# Substitutions in a minibinder against an HNH endonuclease

The target was an HNH endonuclease.

Target sequence: MGKKMSKRRQAIFDKSNGVCWYCGDPLANVRWHEDHFFPIRRNGDGTCMSPELDVEENKVPSCAPCNKLKSSLPLEIFRDYIYNFIDSLNKYTNQYKFAKRYGQLQENRHPVVFWFEKNKKKVVIPGVNDGSENEANDSVESSNPA

Starting binder sequence: QPPIDLSTEEGQKEFAKIARKMLKEAGHPGAKEGHVNKWDVIKVAYDLLDDGIIEIDEKDIEKLAEKIASQ

Predicted structure:
């Protein structure tokens, strides 16, 4: 592919050696996004509510599907959202129910573990998350059974 | 245009109507029958909060979503 990334964008891409921070899919030659790992919020006037999080240290590379699904969700909410998809499929999706009924798939209900966790990667923002792994000071409780 | 204030019962009812419509239009499972699950409602709340359409303390989102999903 002939297009050059800026040095700034390349540095983000290299944080995961060119894979999605969450699912691990390769990002070379596909559209990918600089995701704020700790989500930022904006006031009604467009100013950032948490400017300390609007920094390059808080940006990770994400594939378009993961970026769209995570959006501005806190990490543990994003995890629980994914974990609970099987319940929705079983309740509402006849194709899924029949595939399962006739042995064309099996459910493996495991805790959701992201690529960055499997690979022991961390997002560290000096003066914000004082060495705490992958959490900001504003956290939301998870219902994901571990 | 001011965000919908979800600290009020009127704002919560308006949000619930919007969320159900969005989930139905997106084809989420069960939405045609009026069912919404808590996690889909949470996702909508964060999307609308990020877009400045609603105003709510983030710590209150899960409780509101549970209330809406139980209706």
């Amino acid at each position: 592919m002939g297009k050059k990334m800026s040095k700034r964008r390349q540095a983000i891409f290299d944080k995961s050696n060119g894979v999605c921070w969450y699912c691990g899919d390769p990002l070379a030659n596909v559209r990918w996004h600089e995701d704020h790992f700790f989500p930022i919020r904006r006031n009604g006037d467009g100013t950032c509510m948490s400017p300390e999080l609007d920094v390059e240290e808080n940006k990770v590379p994400s594939c378009a599907p993961c970026n769209k699904l995570k959006s501005s969700l806190p990490l543990e909410i994003f995890r629980d959202y994914i974990y609970n998809f099987i319940d929705s499929l079983n309740k509402y999706t006849n194709q899924y129910k029949f595939a399962k009924r006739y042995g064309q798939l099996q459910e493996n209900r495991h805790p959701v573990v992201f690529w960055f966790e499997k690979n022991k990667k961390k997002v560290v923002i000096p003066g914000v998350n004082d060495g705490s792994e992958n959490e900001a000071n504003d956290s939301v409780e998870s219902s994901n059974p571990a | 245009q001011p965000p919908i204030d979800l600290s009020t019962e009127e704002g919560q009812k308006e949000f619930a109507k919007i969320a159900r419509k969005m989930l139905k239009e997106a084809g989420h499972p069960g939405a045609k029958e009026g069912h919404v699950n808590k996690w889909d409602v949470i996702k909508v709340a964060y999307d609308l909060l990020d877009d400045g359409i609603i105003e709510i303390d983030e710590k209150d989102i899960e409780k509101l979503a549970e209330k809406i999903a139980s209706q």

The structures and binding effects described here may be plausible, but all were computed and none was measured.

## Design 1: Pro29→Gln + Glu58→Gln

This design ranked lower than the starting binder, which remained the template. Glu58, in the binder's third helix, had formed a salt bridge with Arg41 in a target loop, while also sitting near the like-charged target Asp138. Glutamine has a similar shape but no charge, and it only grazed target Arg41 and Pro74.

Binder loop residue 29 rested against target Tyr92 as either proline or glutamine, and binder Tyr46 picked up a contact with target Ile77. The lost salt bridge probably outweighed any relief from repulsion, although removing the proline could also have loosened its loop.

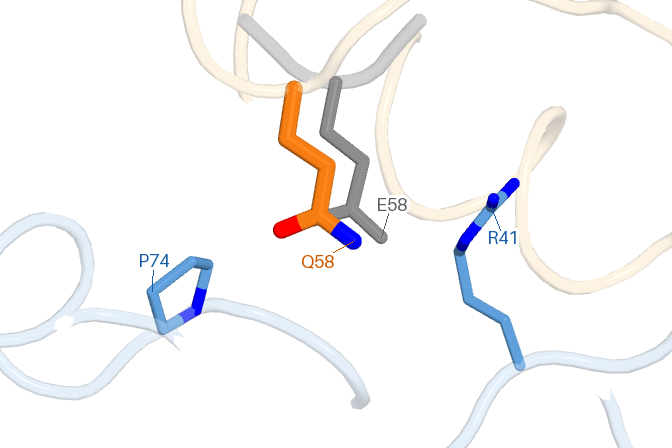
Glu58→Gln beside target Arg41 and Pro74, with the old side chain in gray, the new one in orange and target residues in blue. The close-ups each come from a single predicted structure, whose polar contacts are dashed; the text follows the consensus of the predictions, so the two can differ.

## Design 2: His28→Ser + Asp47→Lys + Glu62→Tyr

Predicted affinity was lower, so the template was unchanged. Asp47, in the binder's second helix, had hydrogen-bonded to target Ser71, whereas the longer, positive lysine merely brushed Ser72. Loop position 28 had no lasting target contact before or after.

In the third helix, Tyr62 reached the target where glutamate had not, lying against Ile77 and Asn144 and hydrogen-bonding to Asp80. Elsewhere, binder Asn37 bonded to target Ser88, Tyr46 met target Ile77, and Lys43 traded packing against target Leu69 for a bond to its backbone. These additions did not yield a net gain. Losing the Ser71 bond was a plausible cost, but it was not tested alone.

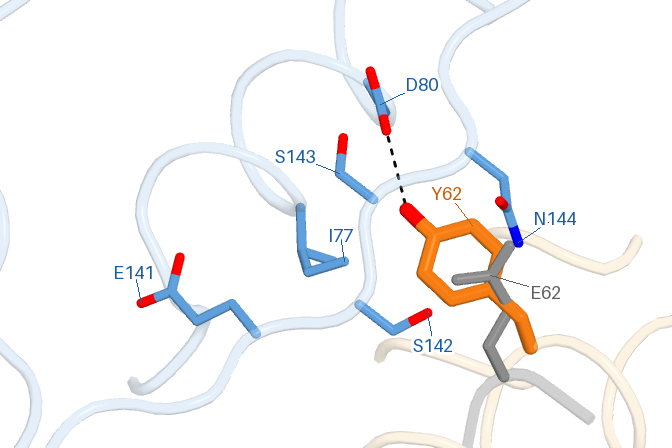
Glu62→Tyr with target Ile77, Asp80 and the stretch from Glu141 to Asn144.

## Design 3: Asp40→Gln + Tyr46→Ser

The pair ranked far below the template and was dropped. Both positions lay in the second helix. Asp40 had hydrogen-bonded to target Tyr81, while Tyr46 had nestled against target Arg41, Leu73 and Pro74 and made a backbone hydrogen bond with Ser72.

The variant could not be placed reliably on the target, so its new contacts were unknown. Serine keeps a hydroxyl but has none of tyrosine's broad ring surface, making lost packing a reasonable suspect. The loss of charge at position 40 may have added to it.

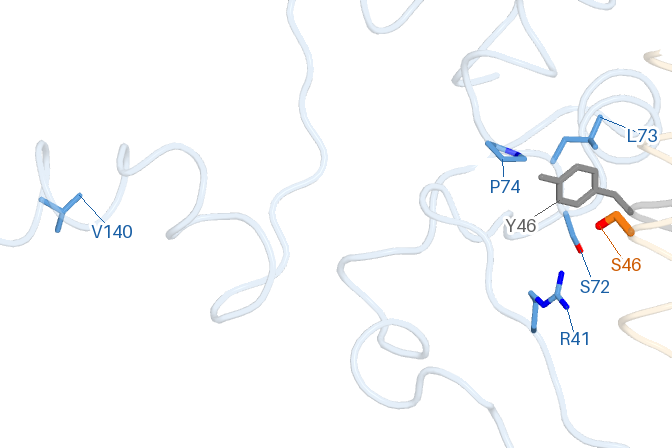
Tyr46→Ser with target Arg41, Ser72, Leu73, Pro74 and Val140.

## Design 4: Tyr46→Asp

On its own, this substitution was predicted to bind far worse, and the template kept its tyrosine. Again no dependable binding arrangement emerged. The nearby target Arg41 might seem to invite an acid, but Leu73 and Pro74 offer a nonpolar surface. A short carboxylate would cover little of it and would be costly to strip of water. This result showed that changing position 46 alone was enough to disrupt the modelled complex.

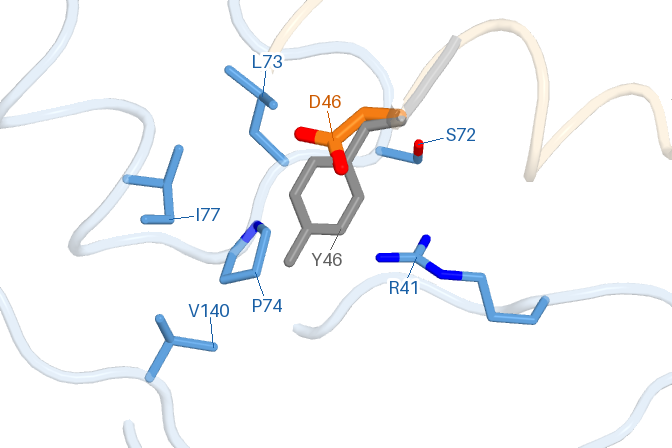
Tyr46→Asp, overlaid on the earlier pose, with target Arg41, Ser72, Leu73, Pro74, Ile77 and Val140.

## Design 5: Ile42→Val + Tyr46→Leu

This combination ranked much worse than the template and was discarded. Ile42, in the second helix, had made only marginal contact with target Ile77, and valine shortened it by a carbon. Leucine kept position 46 hydrophobic but replaced a flat ring with a smaller, branched group.

The binder's position was too uncertain for contacts to be read. If position 46 was responsible, hydrophobicity alone did not suffice there, and the ring's reach or shape mattered too.

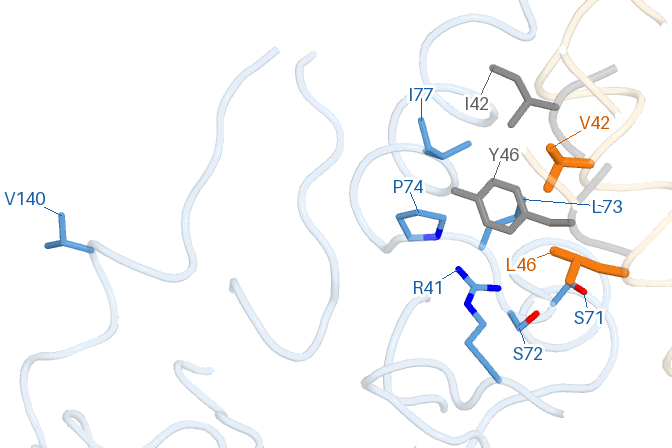
Tyr46→Leu + Ile42→Val with target Arg41, Ser71 through Pro74, Ile77 and Val140.

## Design 6: Pro29→Asn + Tyr46→Phe + Glu58→Ala

The result ranked lower, leaving the starting binder as the template. Phenylalanine preserved the ring at position 46 and removed only the hydroxyl. Alanine could not maintain the salt bridge to target Arg41, and asparagine replaced the proline that had touched target Tyr92.

No trustworthy pose was obtained. The decline was smaller than with serine, aspartate or leucine at position 46, consistent with the ring being useful. With the other substitutions present, however, it could not establish whether the hydroxyl mattered.

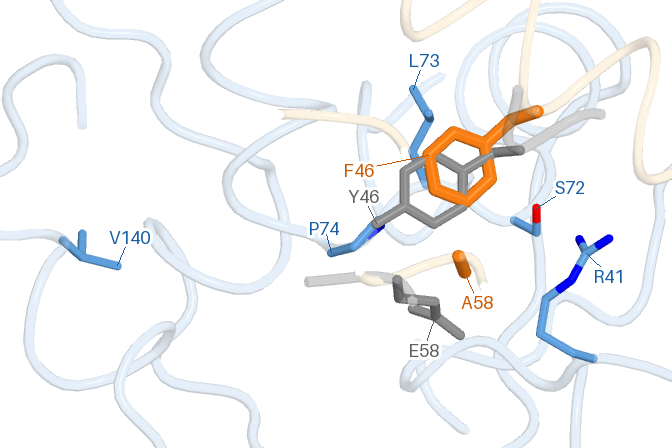
Tyr46→Phe + Glu58→Ala with target Arg41, Ser72, Leu73, Pro74 and Val140.

## Design 7: Asn37→Asp

This variant ranked higher and became the template. Asn37, in the loop leading into the binder's second helix, had only skimmed target Ser88. Aspartate formed a hydrogen bond with that serine and settled against target Tyr92, both in a helical part of the target. Binder Tyr46 also gained contact with target Ile77.

The two side chains are nearly the same size, but a carboxylate is a stronger hydrogen-bond acceptor than an amide. That probably suited the serine hydroxyl without requiring more room. As a lone substitution, Asp37 could be credited with the gain.

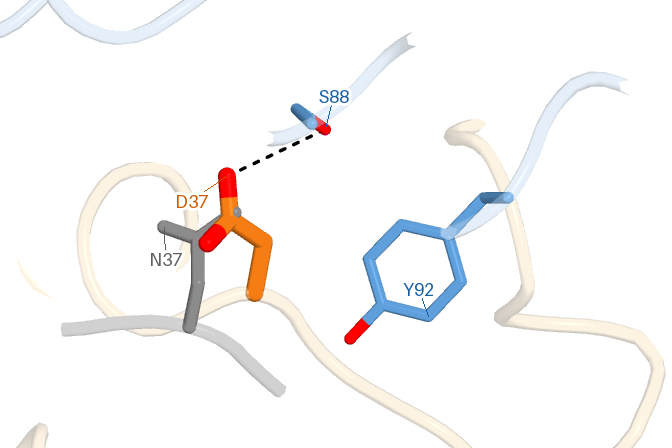
Asn37→Asp with target Ser88 and Tyr92.

## Design 8: Ala31→Val + Asp50→Ser + Glu62→Lys

Predicted affinity was much higher, and all three substitutions entered the template. Asp50, in the second helix, had simply leaned on target Ser72. The smaller, neutral serine hydrogen-bonded to Ser72 and to the backbone of target Ile40, while its own backbone bonded to that of target Arg42. It apparently let the helix approach this loop more closely, and it would avoid holding a negative charge near backbone carbonyls.

Glu62 had lacked a stable partner, but Lys62 formed a salt bridge with target Asp80, turning a potential charge mismatch into an attraction. Loop position 31 stayed off the interface, and binder Tyr46 gave up its backbone bond with target Ser72. Ser50 and Lys62 both offered sensible explanations, though their shares could not be separated from each other or from Val31.

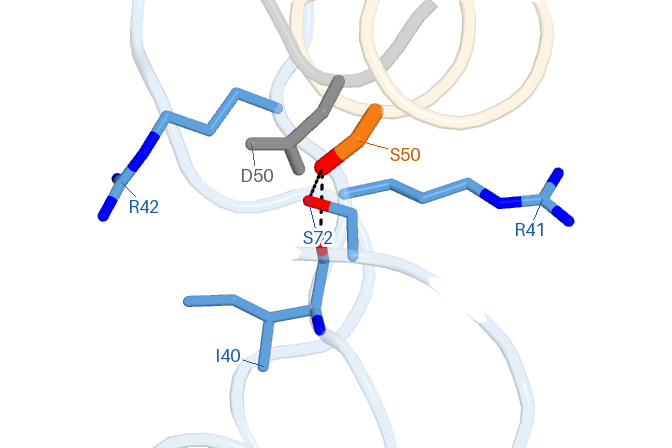
Asp50→Ser with target Ile40, Arg41, Arg42 and Ser72.

## Design 9: Val36→Trp + Lys43→Arg

These substitutions ranked far worse than the new template and were not kept. Binder loop residue 36 retained its backbone hydrogen bond with target Tyr92, so the large indole added no evident contact.

Lys43, in the second helix, had lain against target Leu69, Leu73 and Tyr81. Arginine kept Leu73 and Tyr81 and bonded to the backbone of target Lys68, but lost Leu69. Its wider head may have fitted less well, or tryptophan may have strained the loop. The modest contact changes did not account for so large a drop.

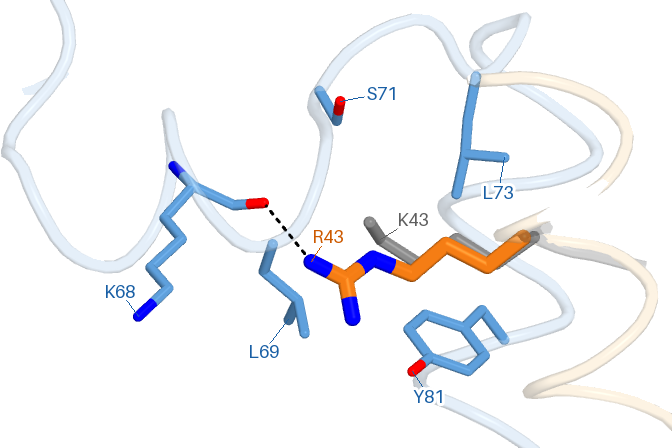
Lys43→Arg with target Lys68, Leu69, Ser71, Leu73 and Tyr81.

## Design 10: Asp37→Asn + Tyr46→Lys + Leu49→Gly

The design was predicted to bind much worse, and the template stood. In the template, Asp37 engaged target Ser88 and Tyr92, Tyr46 covered target Leu73, Pro74 and Ile77, and Leu49 in the second helix lay against target Arg41.

The variant had no well-defined placement. It undid the favorable aspartate, put a flexible charged chain at a largely nonpolar patch, and introduced glycine, which offers no side chain and tends to destabilize helices. Any of these could have contributed.

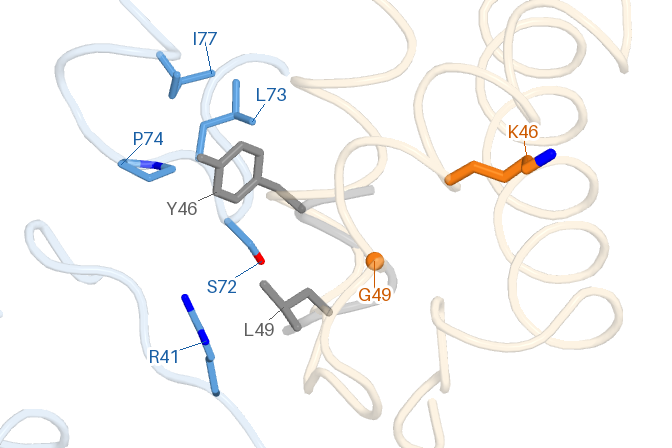
Tyr46→Lys + Leu49→Gly, overlaid on the earlier pose, with target Arg41, Ser72, Leu73, Pro74 and Ile77.

## Design 11: Lys43→Pro + Tyr46→Arg + Asp47→Phe

This set also ranked far lower and was rejected. It replaced the second-helix residues that had met target Leu69, Leu73, Pro74, Ile77 and Tyr81, along with the hydrogen-bond partner of Ser71.

Without a credible pose, only chemical inference was possible. Proline within a helix lacks the backbone NH needed to continue it, arginine brought charge to the ring's site, and a phenyl side chain could not replace aspartate's bond to a serine.

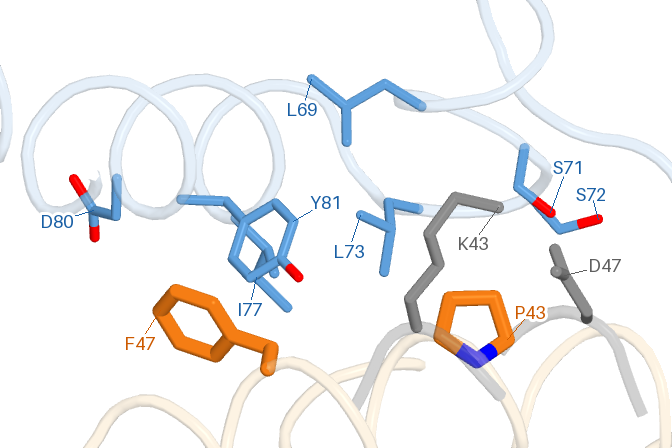
Lys43→Pro + Asp47→Phe with target Leu69, Ser71, Ser72, Leu73, Ile77, Asp80 and Tyr81.

## Design 12: Asp40→Ala + Leu49→Ile

Predicted affinity fell, so neither substitution was carried forward. Ala40 could not accept the hydrogen bond from target Tyr81 and was left at the margin of that residue. Ile49 still lay against target Arg41, as leucine had, but neighboring binder Ser50 lost its bond to target Ser72.

Removing the carboxylate was the most direct explanation. Isoleucine's branching close to the backbone might also have nudged the helix enough to disturb Ser50.

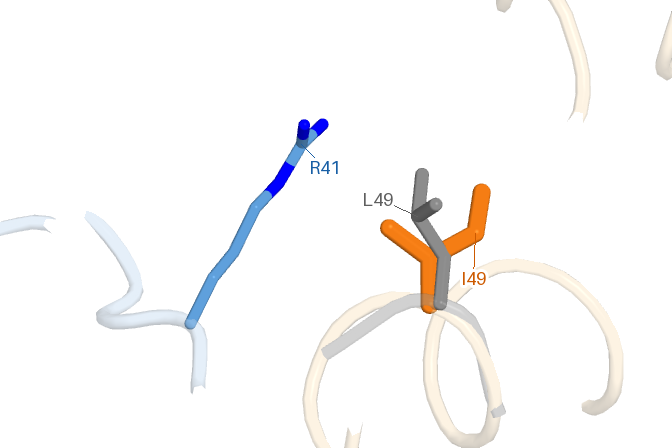
Leu49→Ile with target Arg41.

## Design 13: Ile42→Val + Ile54→Val

The variant ranked about the same, and the template was retained. Position 42 stayed in glancing contact with target Ile77, while loop position 54 had no persistent target contact with either residue. Trimming these peripheral side chains seemed to cost little. In hindsight, this pointed to Tyr46→Leu as the likelier cause of the large drop in design 5, which had also contained Val42.

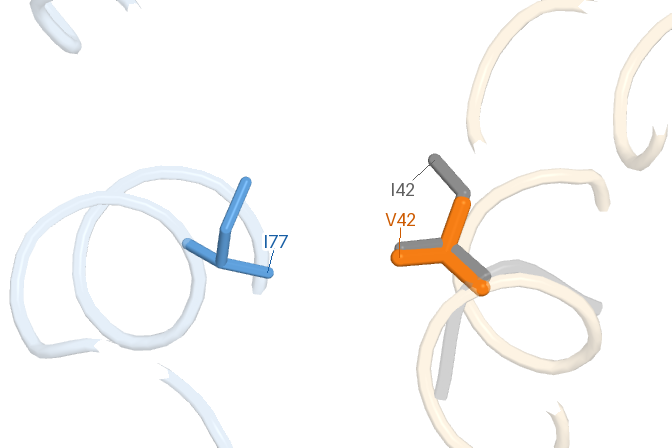
Ile42→Val with target Ile77.

## Design 14: Trp39→Tyr + Glu58→Ile

This pair ranked worse than the template and was set aside. Trp39, in the second helix, had spread across target Asp80, Tyr81 and Asn84. The smaller tyrosine kept Tyr81 and Asn84 and added a hydrogen bond to Asn84, but no longer reached Asp80.

Ile58 gave up glutamate's salt bridge and close packing with target Arg41, retaining only a faint contact. Every design that removed Glu58 ranked lower, which supported a role for its charge, although each carried other substitutions.

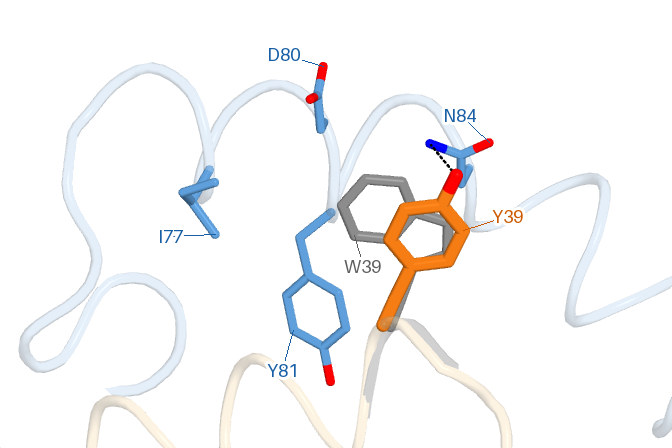
Trp39→Tyr with target Ile77, Asp80, Tyr81 and Asn84.

## Design 15: His28→Ala + Asp51→Glu

This design was predicted to bind better and took over as the template. Binder loop residue His28 had lightly touched target Tyr81, and alanine made no sustained contact. Position 51, in the second helix, remained at the fringe of target Arg42 and Asn43. Binder Ser50 lost its bond to the backbone of target Ile40.

The contacts did not explain the improvement. Glutamate generally favors helices more than aspartate does, so an effect on the binder's own structure was possible.

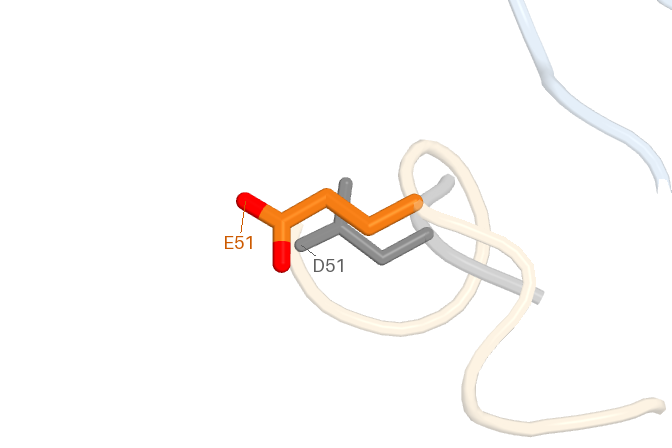
Asp51→Glu, with no target residue near enough to be drawn.

## Design 16: Ile42→Phe

The substitution ranked far lower, and the template kept isoleucine. Phenylalanine turned a marginal contact with target Ile77 into real packing, but the salt bridge between binder Lys62 and target Asp80 disappeared. The ring may have crowded the space between the binder's helices and the target, displacing the lysine. Since valine had been tolerated here, excess bulk was the likely problem.

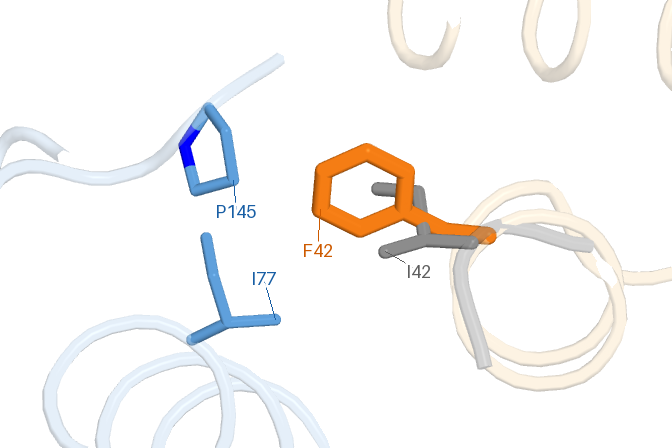
Ile42→Phe with target Ile77 and Pro145.

## The resulting binder

Design 15 was the best overall and ranked far higher than the start, with a confidently predicted interface. It carried His28→Ala + Ala31→Val + Asn37→Asp + Asp50→Ser + Asp51→Glu + Glu62→Lys.

Final binder sequence: QPPIDLSTEEGQKEFAKIARKMLKEAGAPGVKEGHVDKWDVIKVAYDLLSEGIIEIDEKDIKKLAEKIASQ

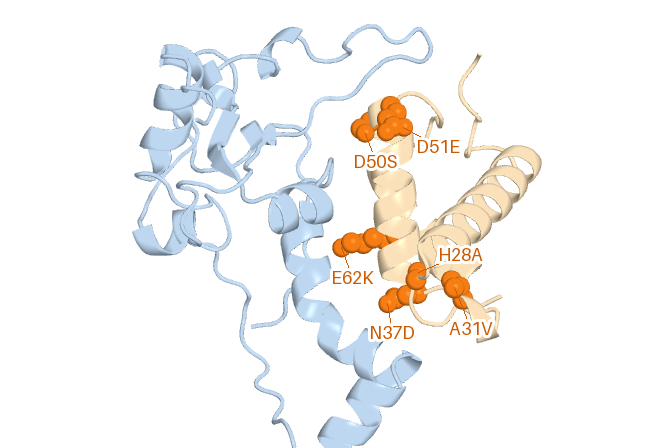
The whole final complex, with the target in pale blue, the binder in pale orange and side chains that differ from the start as orange spheres.

## What this target wants from a binder

The predictions favored an interface built around the binder's second helix. Tyr46 supplied a broad ring over target Leu73, Pro74 and Ile77, and every design replacing it ranked lower. Trp39 covered target Asp80, Tyr81 and Asn84, the long chain of Lys43 lay across target Leu69, Leu73 and Tyr81 while bonding to the Lys68 backbone, and Leu49 rested on target Arg41.

Around that core, the favored polar residues had specific target partners: Asp37 with Ser88, Asp40 with Tyr81, Asp47 with Ser71, and a small, neutral Ser50 with Ser72 and the Arg42 backbone. The third helix supplied complementary charges, Glu58 for target Arg41 and Lys62 for target Asp80. Binder Pro29, His35 and Asp37 gathered around target Tyr92.

The clearest things to avoid were losing the ring at position 46 and adding bulk at position 42. Removing the acids at 40, 47 or 58, putting proline or glycine in the second helix, and combining Trp36 with Arg43 were also disfavored, though only as parts of grouped substitutions. Extra contacts did not reliably raise predicted affinity when an existing hydrogen bond or salt bridge was lost along the way.